An antibody Fv against an aspartate carbamoyltransferase catalytic chain

The surface covered by this antibody is largely helical, with nonpolar side chains flanked by acidic ones and a basic loop near the amino terminus. It belongs to a sequence from Burkholderiaceae assigned to the aspartate carbamoyltransferase catalytic chain, possibly a single domain of it. All structures and binding outcomes here are computed, and none comes from an assay.

Target: MTTTKRIVQTQQDFLLAAMATLGMTQTEFAKRLSVADKTLEKWLAPTGGADFTALPDVVWTFVREILAWSEKKG

Starting Fv: VH: EVQLVESGGGLVQPGRSLRLSCAASGFEFKYATLHWVRQVPGKGLEWVSGIKPYGRIIGYVKSVKGRFTISRDNAKNSLYLQMNSLRAEDTALYYCVKAMLTFDGTQYLDSWGQGTLVTVSS VL: DIQMTQSPSTLSASVGDRVTITCRASQSIYDDLAWYQQKPGKAPKFLIYKASRLYRGTPSRFSGSGDGTEFSLTISSLQPDDFATYYCLEAYTEFYTFGQGTKVEIK

Predicted starting complex, target first:
């Protein structure tokens, strides 16, 4: 028996889902991440496009930590 | 607060069409992944379809593929389900549902509307 | 396709009882499992995610356990508000499969 995770997330899907979950606009999320609005725009740009920039591993981790913090009772 | 309000349900004859709507508020709709989940009276819950923020369709449950179309209008904060060639088996309460991303990357169905009832009967 | 099987289908219990509901997946879903509570005429209410984590607002008498294929939901001391139908959900896929439900009834 083979187990296979079927969910595939692009960096764009991940970032959009994070914004939706945290209830933040794109500008608010860029501020939370301490990056320029344009930096977040490049991370959200279509993969393979001229404006695309790969999401750094440290940012993946940082967004996961923000989500974990939000899930705890404040 | 998150609100999801479904409408467009009703009594229809087999073979007819119906369009469901879901009006959303209290979150950034354009960034959310949305789903339709249905519940046949006296039975459990069944995922029907889902759609990602850019309008990329996740898919459809096998029994509705080719007959139902999910869509969204981000300007109106609205999710839709176009249901064609309706069958008695499609009789159910249809819920509009929002996904939540958790820290480990898994998405769960956290916010549900009240549902809109579709009855397909002669 | 992943199949989710709950047991029992119906459970009769009294206020104060310890209640355990089980859910079994046809293949490993790791800990990508949620529990929902539904009362008649109401939408399902999100209780537990990641097999064991309480969603915000879920009473502490609820707990979840398991990973892989075997999962359980436990209510440590059943309250009147807890008579409802409970569903497990696999979130391992984007196609979400629910268990068939377990109805918890008085007596």
């Amino acid at each position: 028996m083979t187990t296979t995770k079927r969910i595939v997330q692009t960096q764009q899907d991940f970032l959009l889902a994070a914004m939706a979950t945290l209830g933040m606009t794109q500008t608010e999320f860029a501020k939370r991440l301490s990056v320029a609005d344009k930096t977040l725009e490049k991370w959200l740009a279509p993969t393979g496009g001229a404006d695309f920039t790969a999401l750094p591993d440290v940012v993946w981790t940082f967004v996961r930590e923000i989500l974990a913090w939000s899930e705890k009772k404040g | 607060e998150v609100q999801l309000v479904e409408s467009g349900g009703g009594l229809v004859q087999p073979g007819r069409s119906l369009r469901l709507s879901c009006a959303a508020s209290g979150f950034e709709f354009k960034y959310a992944t949305l789903h339709w989940v249905r519940q046949v009276p006296g039975k459990g819950l069944e995922w029907v379809s889902g759609i990602k923020p850019y309008g990329r369709i996740i898919g459809y449950v096998k029994s509705v593929k080719g007959r139902f179309t999910i869509s969204r209008d981000n300007a109106k904060n609205s999710l839709y389900l176009q249901m064609n060639s309706l069958r008695a088996e499609d009789t159910a309460l249809y819920y509009c549902v929002k996904a939540m991303l958790t820290f480990d990357g898994t998405q769960y169905l956290d916010s549900w509307g009240q549902g809109t009832l579709v009855t397909v009967s002669s | 396709d992943i199949q989710m099987t709950q047991s029992p289908s119906t459970l009769s219990a009294s206020v104060g009882d310890r209640v355990t509901i089980t859910c079994r997946a046809s293949q490993s879903i790791y800990d990508d499992l949620a529990w929902y509570q539904q009362k008649p005429g109401k939408a399902p209410k999100f209780l537990i995610y990641k097999a064991s984590r309480l969603y915000r607002g879920t009473p502490s008498r609820f707990s979840g356990s398991g990973d892989g294929t075997e999962f359980s939901l436990t209510i440590s001391s059943l309250q009147p508000d807890d008579f409802a139908t409970y569903y497990c959900l696999e979130a391992y896929t984007e196609f979400y499969t629910f268990g068939q439900g377990t109805k918890v009834e008085i007596k």

Numbering is sequential along each chain, and residues without a heavy-chain or light-chain label belong to the target. Each variant is built on and compared with the reference, the best design so far.

The first variant changes heavy-chain proline 53, which rests against target Leu16, to glutamine. The change decreases predicted affinity. Glutamine still reaches Leu16, but a flexible polar side chain probably suits this leucine less well than a compact ring that also stiffens the loop.

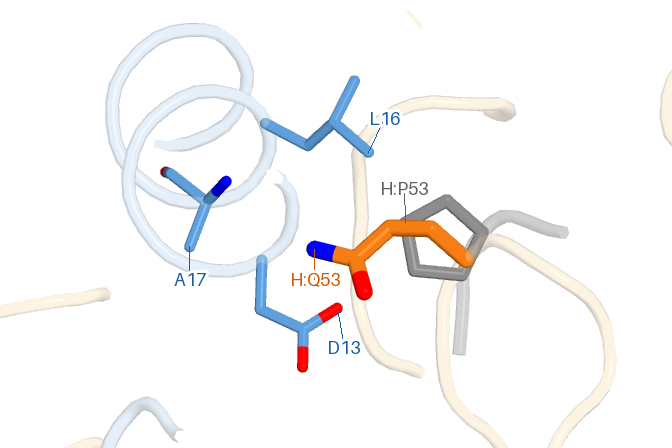
Heavy-chain proline 53 (gray) to glutamine (orange), with target Asp13, Leu16 and Ala17 (blue). Throughout, dashed lines are the polar contacts of just the one model drawn; a bond that most other predictions lack is treated as absent in the text.

Heavy-chain leucine 101 lies among target Phe14, Ala17, Ala18 and Leu67, with its backbone hydrogen-bonded to Thr21. The predicted effect of changing it to tyrosine is strongly negative. No reliable bound arrangement emerges, possibly because this nonpolar site cannot accommodate a larger, hydroxyl-bearing ring.

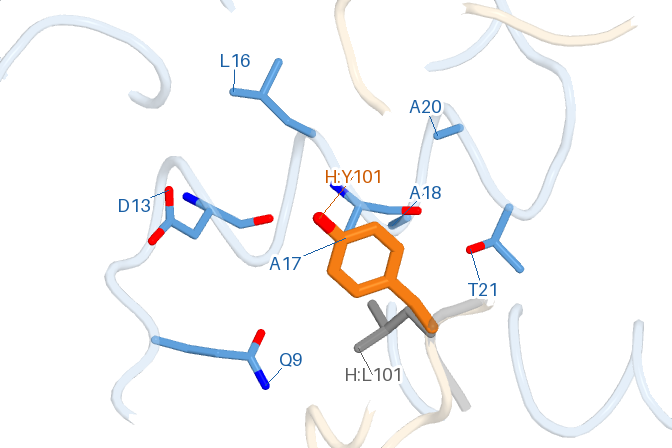
Heavy-chain leucine 101 to tyrosine, overlaid on the reference pose with target Ala17, Ala18 and Thr21.

Heavy-chain glutamine 107, which grazes target Gln9 and Ala17, is changed to arginine. The modelled complex is held far less tightly than the reference. Its geometry is uncertain, but a long, charged side chain may be hard to fit beside the alanine.

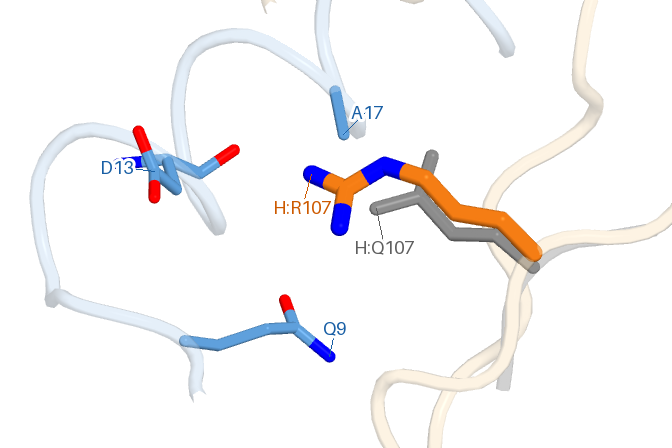
Heavy-chain glutamine 107 to arginine, overlaid on the reference pose with target Gln9, Asp13 and Ala17.

The same heavy-chain glutamine 107 is next changed to leucine. This increases predicted affinity, and the variant becomes the reference. Leucine also only grazes Gln9 and Ala17, while light-chain Tyr92 gains contact with Arg6 and heavy-chain Glu28 leaves Thr25. The contacts offer little explanation, though a nonpolar residue may cost less to shield from water here.

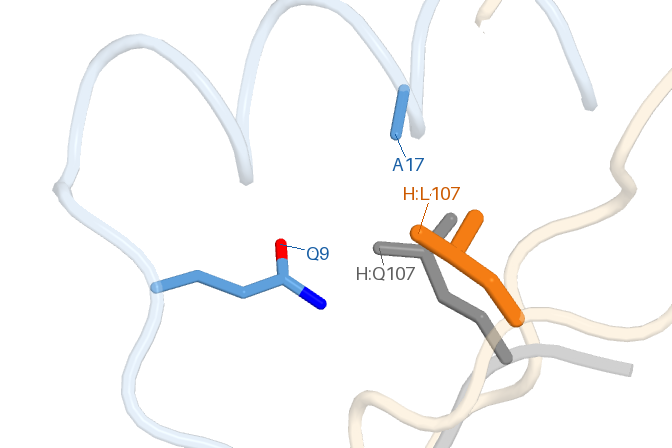
Heavy-chain glutamine 107 to leucine, with target Gln9 and Ala17.

Light-chain tyrosine 49, a framework residue that lies against target Glu71 and hydrogen-bonds to it, is changed to proline. The computed effect on binding is roughly neutral. Proline makes no lasting target contact, and the bonds from heavy-chain Gly105 to Gln9 and light-chain Asp32 to Lys5 disappear. New contacts from light-chain Ile2 and Gln27 to Thr4 may compensate.

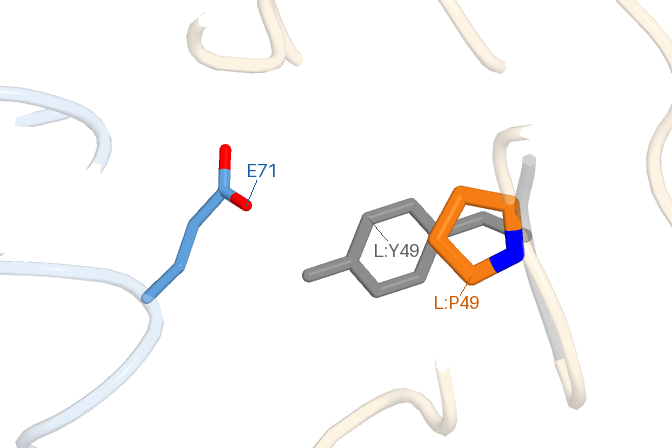
Light-chain tyrosine 49 to proline, with target Glu71.

The next variant combines heavy-chain leucine 101 to isoleucine, in the nonpolar site, with light-chain alanine 91 to tyrosine and threonine 93 to tyrosine. The alanine has no regular target partner, and the threonine brushes Arg6. The complex is predicted to be much weaker than the reference. Isoleucine keeps most of the leucine's contacts but loses Ala18, and the tyrosines graze Ile7 and meet Thr4, respectively. Among other shifts, heavy-chain Arg56 loses its salt bridge to Asp13. No single substitution can be blamed.

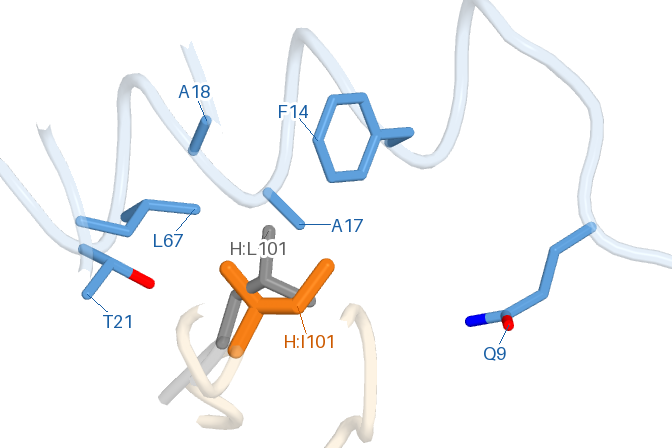
Heavy-chain leucine 101 to isoleucine, with target Phe14, Ala17, Ala18, Thr21 and Leu67.

Heavy-chain phenylalanine 103 contacts target Arg64, Leu67 and Ala68, and its backbone hydrogen-bonds to Arg64 and Glu71. Changing it to tyrosine leaves predicted affinity essentially unaltered. Tyrosine loses Arg64 but keeps the rest, suggesting that either ring can cover this part of the helix.

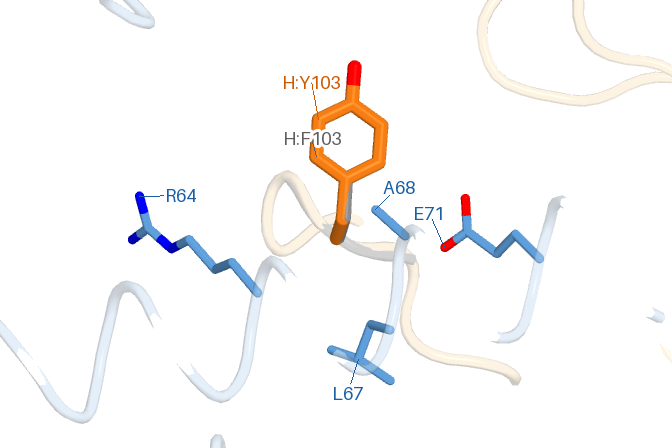
Heavy-chain phenylalanine 103 to tyrosine, with target Arg64, Leu67, Ala68 and Glu71.

Heavy-chain threonine 102 to tyrosine is then combined with light-chain tyrosine 30 to aspartate and glutamate 94 to tryptophan. The threonine touches target Glu71, the original tyrosine covers Thr4 and Lys5 and hydrogen-bonds to the Thr3 backbone, and the glutamate has no steady partner. The modelled effect is strongly negative. Aspartate pairs with Arg6 and tryptophan meets Ile7, but the new tyrosine does not hold Glu71. The lost contacts may outweigh the new ones, although the substitutions cannot be separated.

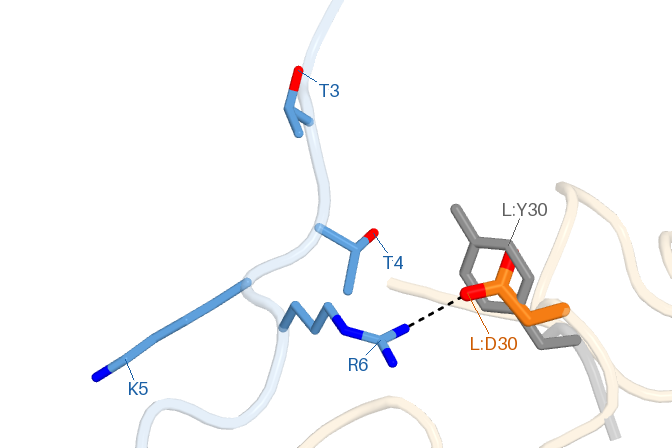
Light-chain tyrosine 30 to aspartate, with target Thr3, Thr4, Lys5 and Arg6.

Light-chain aspartate 32, salt-bridged to target Lys5, is changed to asparagine. The complex is expected to hold about as tightly as the reference. Asparagine only skims Arg6, and light-chain Glu94 gains contact with Ile7. The salt bridge seems to contribute little, as is common where water competes for the charges.

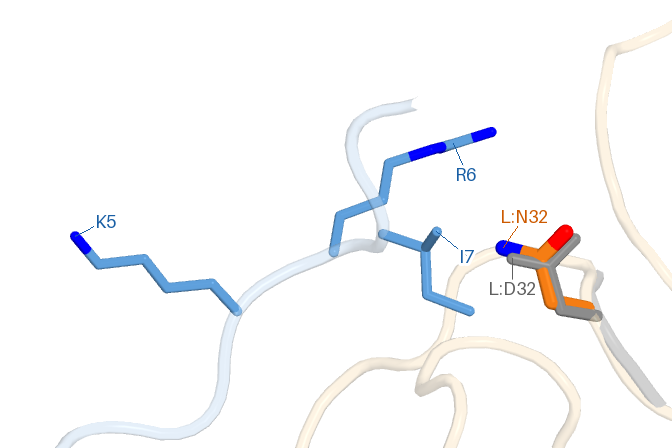
Light-chain aspartate 32 to asparagine, with target Lys5, Arg6 and Ile7.

Heavy-chain lysine 52, salt-bridged to target Asp13, is changed to tyrosine. This sharply decreases predicted affinity. The ring lies against Asp13 without offering a countercharge, so it probably screens the carboxylate from water while leaving it unpaired.

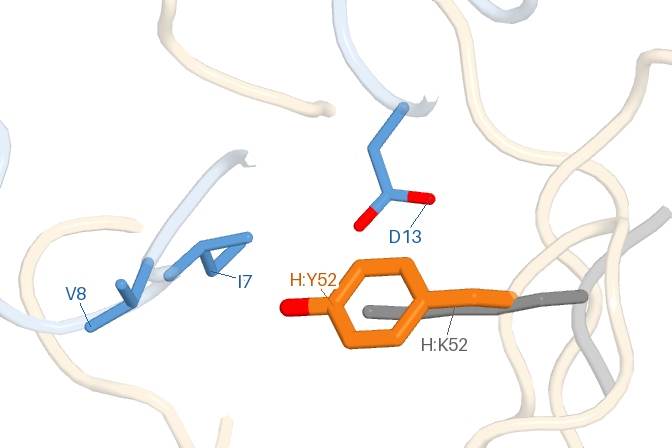
Heavy-chain lysine 52 to tyrosine, with target Ile7, Val8 and Asp13.

Heavy-chain lysine 98, in marginal contact with target Ala20, is changed to tryptophan. The predicted effect is about neutral. The indole settles against Ala20 and Thr21, and heavy-chain Met100 also engages Thr21. Why the added contact brings no benefit is unclear.

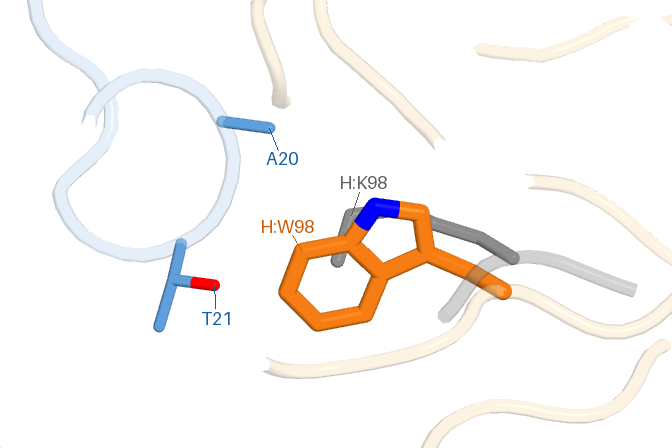
Heavy-chain lysine 98 to tryptophan, with target Ala20 and Thr21.

Heavy-chain tyrosine 31 spans target Leu16, Met19, Ala20 and Thr25 and hydrogen-bonds to the Gln26 backbone. With aspartate in its place, the modelled complex is far weaker than the reference. Only Leu16 and Ala20 remain in reach, although light-chain Asp32 gains a salt bridge to Arg6. The likely costs are lost coverage, a lost hydrogen bond and a charge set against nonpolar surface.

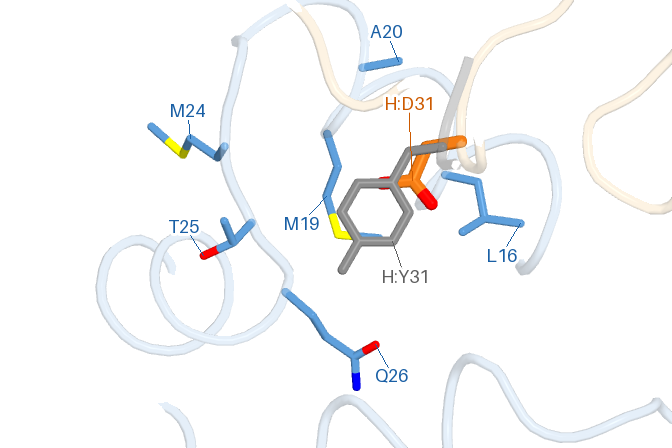
Heavy-chain tyrosine 31 to aspartate, with target Leu16, Met19, Ala20, Thr25 and Gln26.

Another variant joins heavy-chain glycine 105 to leucine with light-chain arginine 53 to methionine and alanine 91 to glycine. The original glycine's backbone bonds to target Gln9, the arginine pairs with Glu71, and the alanine has no lasting contact. Together the changes leave predicted affinity about the same. Leucine reaches Val8, Phe14 and Arg64, while neither new light-chain residue engages the target. Heavy-chain Arg56 parts from Asp13, and light-chain Tyr92 from Arg6. New packing may offset these losses.

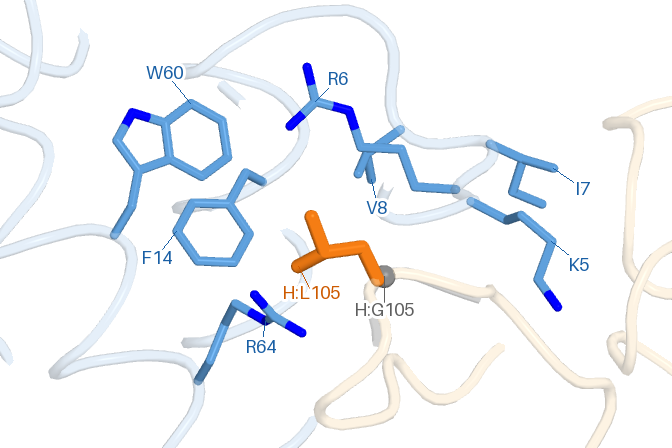
Heavy-chain glycine 105 to leucine in the combined variant, with target Val8, Phe14 and Arg64.

Heavy-chain glycine 105 to leucine is then made alone, at the same backbone link to target Gln9. The computed effect is roughly neutral. Leucine meets Phe14 and Arg64, and heavy-chain Leu107 gains Ile7 and Val8, but the Gln9 bond and the bridge from heavy-chain Arg56 to Asp13 are lost. This looks like an even exchange of polar contacts for packing.

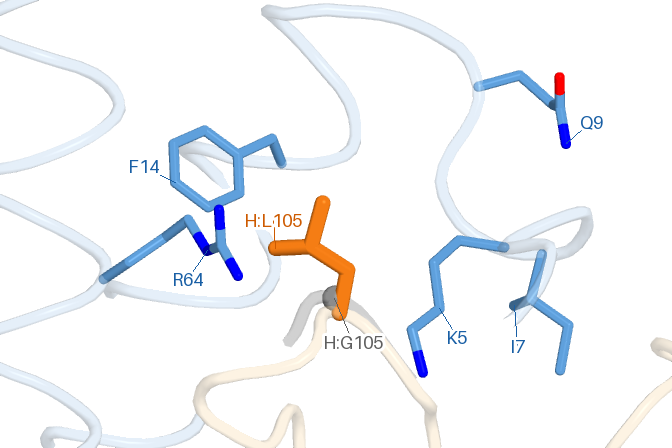
Heavy-chain glycine 105 to leucine alone, with target Gln9, Phe14 and Arg64.

Light-chain tyrosine 92, which lies against target Arg6 and bonds to it through the backbone, is changed to asparagine. The predicted complex is about as tight as the reference. Asparagine keeps only a faint contact with Arg6, suggesting that the ring adds little at this loop.

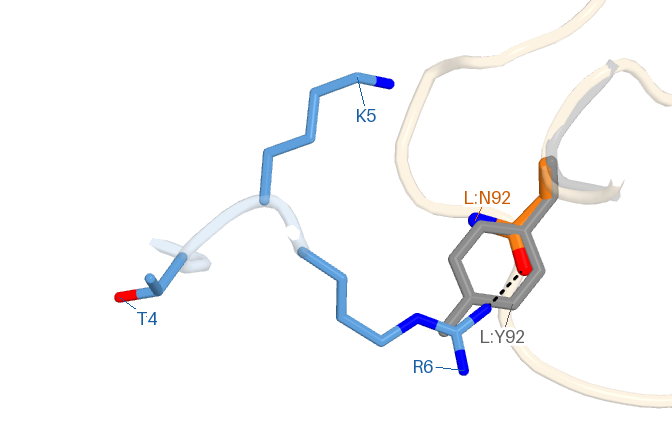
Light-chain tyrosine 92 to asparagine, with target Thr4, Lys5 and Arg6.

Heavy-chain threonine 106, which brushes target Lys5, is changed to phenylalanine. This does not appreciably alter predicted affinity. The ring meets Arg6 and Ile7, but among other shifts heavy-chain Gly105 loses Gln9 and light-chain Asp32 loses Lys5. The interface appears to rearrange without net gain.

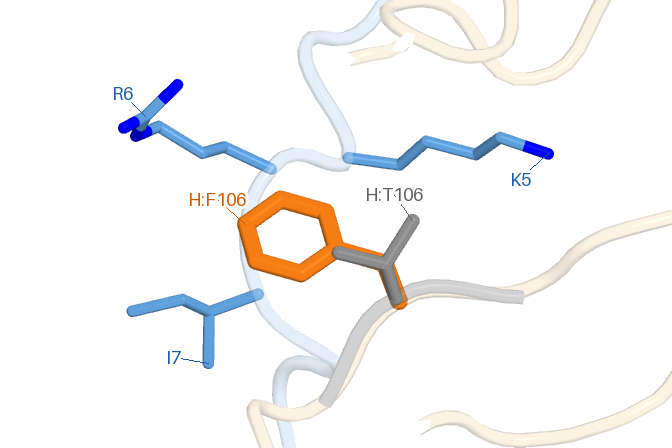
Heavy-chain threonine 106 to phenylalanine, with target Lys5, Arg6 and Ile7.

Heavy-chain tyrosine 31 to lysine is combined with light-chain aspartate 31 to leucine and tyrosine 92 to lysine. The original residues respectively cover the target patch around Met19, pair with Lys5 and contact Arg6. The predicted effect is strongly negative. No dependable pose is found. Loss of heavy-chain Tyr31 is a plausible cause, given the aspartate variant there, but added positive charge near the basic loop could also contribute.

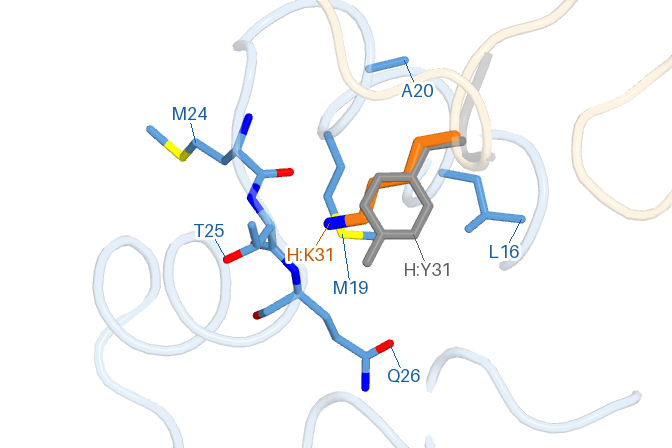
Heavy-chain tyrosine 31 to lysine, overlaid on the reference pose with target Leu16, Met19, Ala20 and Gln26.

Heavy-chain methionine 100 to arginine, phenylalanine 103 to tyrosine and leucine 109 to phenylalanine are made together. The methionine grazes target Thr21, the original phenylalanine covers Arg64, Leu67 and Ala68, and the leucine has no steady target contact. The complex is predicted to be tighter than the reference, and these substitutions are kept. Arginine rests against Thr21, tyrosine against Leu67, Ala68 and Glu71, and the new phenylalanine remains off the target. Light-chain Glu94 gains Ile7, while heavy-chain Gly105 loses Gln9 and light-chain Asp32 loses Lys5. Since the tyrosine alone is neutral, the gain probably involves another substitution or the combination.

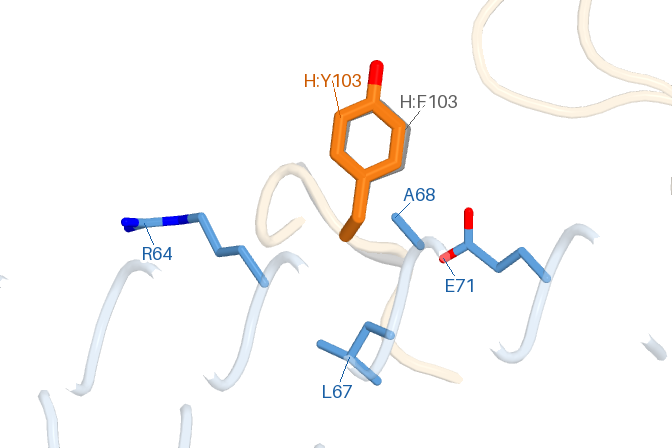
Heavy-chain phenylalanine 103 to tyrosine in the combined variant, with target Arg64, Leu67, Ala68 and Glu71.

This variant is the best overall, carrying heavy-chain Arg100, Tyr103, Leu107 and Phe109 with an unchanged light chain. Its predicted binding is far better than that of the starting Fv, although its modelled interface is only moderately certain.

Final Fv: VH: EVQLVESGGGLVQPGRSLRLSCAASGFEFKYATLHWVRQVPGKGLEWVSGIKPYGRIIGYVKSVKGRFTISRDNAKNSLYLQMNSLRAEDTALYYCVKARLTYDGTLYFDSWGQGTLVTVSS VL: DIQMTQSPSTLSASVGDRVTITCRASQSIYDDLAWYQQKPGKAPKFLIYKASRLYRGTPSRFSGSGDGTEFSLTISSLQPDDFATYYCLEAYTEFYTFGQGTKVEIK

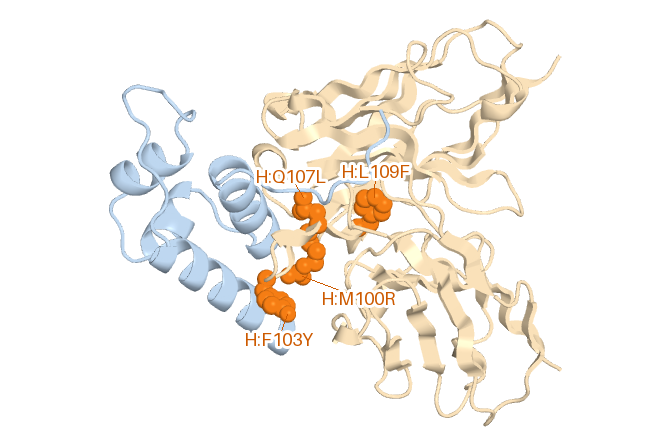
The final complex, with the target pale blue, the binder pale orange and the substituted side chains as orange spheres.

The predictions favor a binder whose heavy chain anchors it to the target's helices. Heavy-chain position 31 suits a tyrosine that spans Leu16, Met19 and Ala20 and bonds to the Gln26 backbone, with heavy-chain Pro53 also against Leu16. Target Asp13 calls for a positive partner at heavy-chain position 52. The site between Phe14 and Leu67 suits leucine at heavy-chain position 101, and either phenylalanine or tyrosine at heavy-chain position 103 covers Leu67 and Ala68. Leucine is preferred at heavy-chain position 107, while Arg100 and Phe109 of that chain are supported only together with its Tyr103.

The predictions disfavor charge at heavy-chain positions 31 and 107, tyrosine at heavy-chain positions 52 and 101, and glutamine at heavy-chain position 53. Single light-chain contacts with Lys5, Arg6 and Glu71 appear more dispensable, and extra bulk at heavy-chain positions 98, 105 or 106 adds contact without improving predicted binding.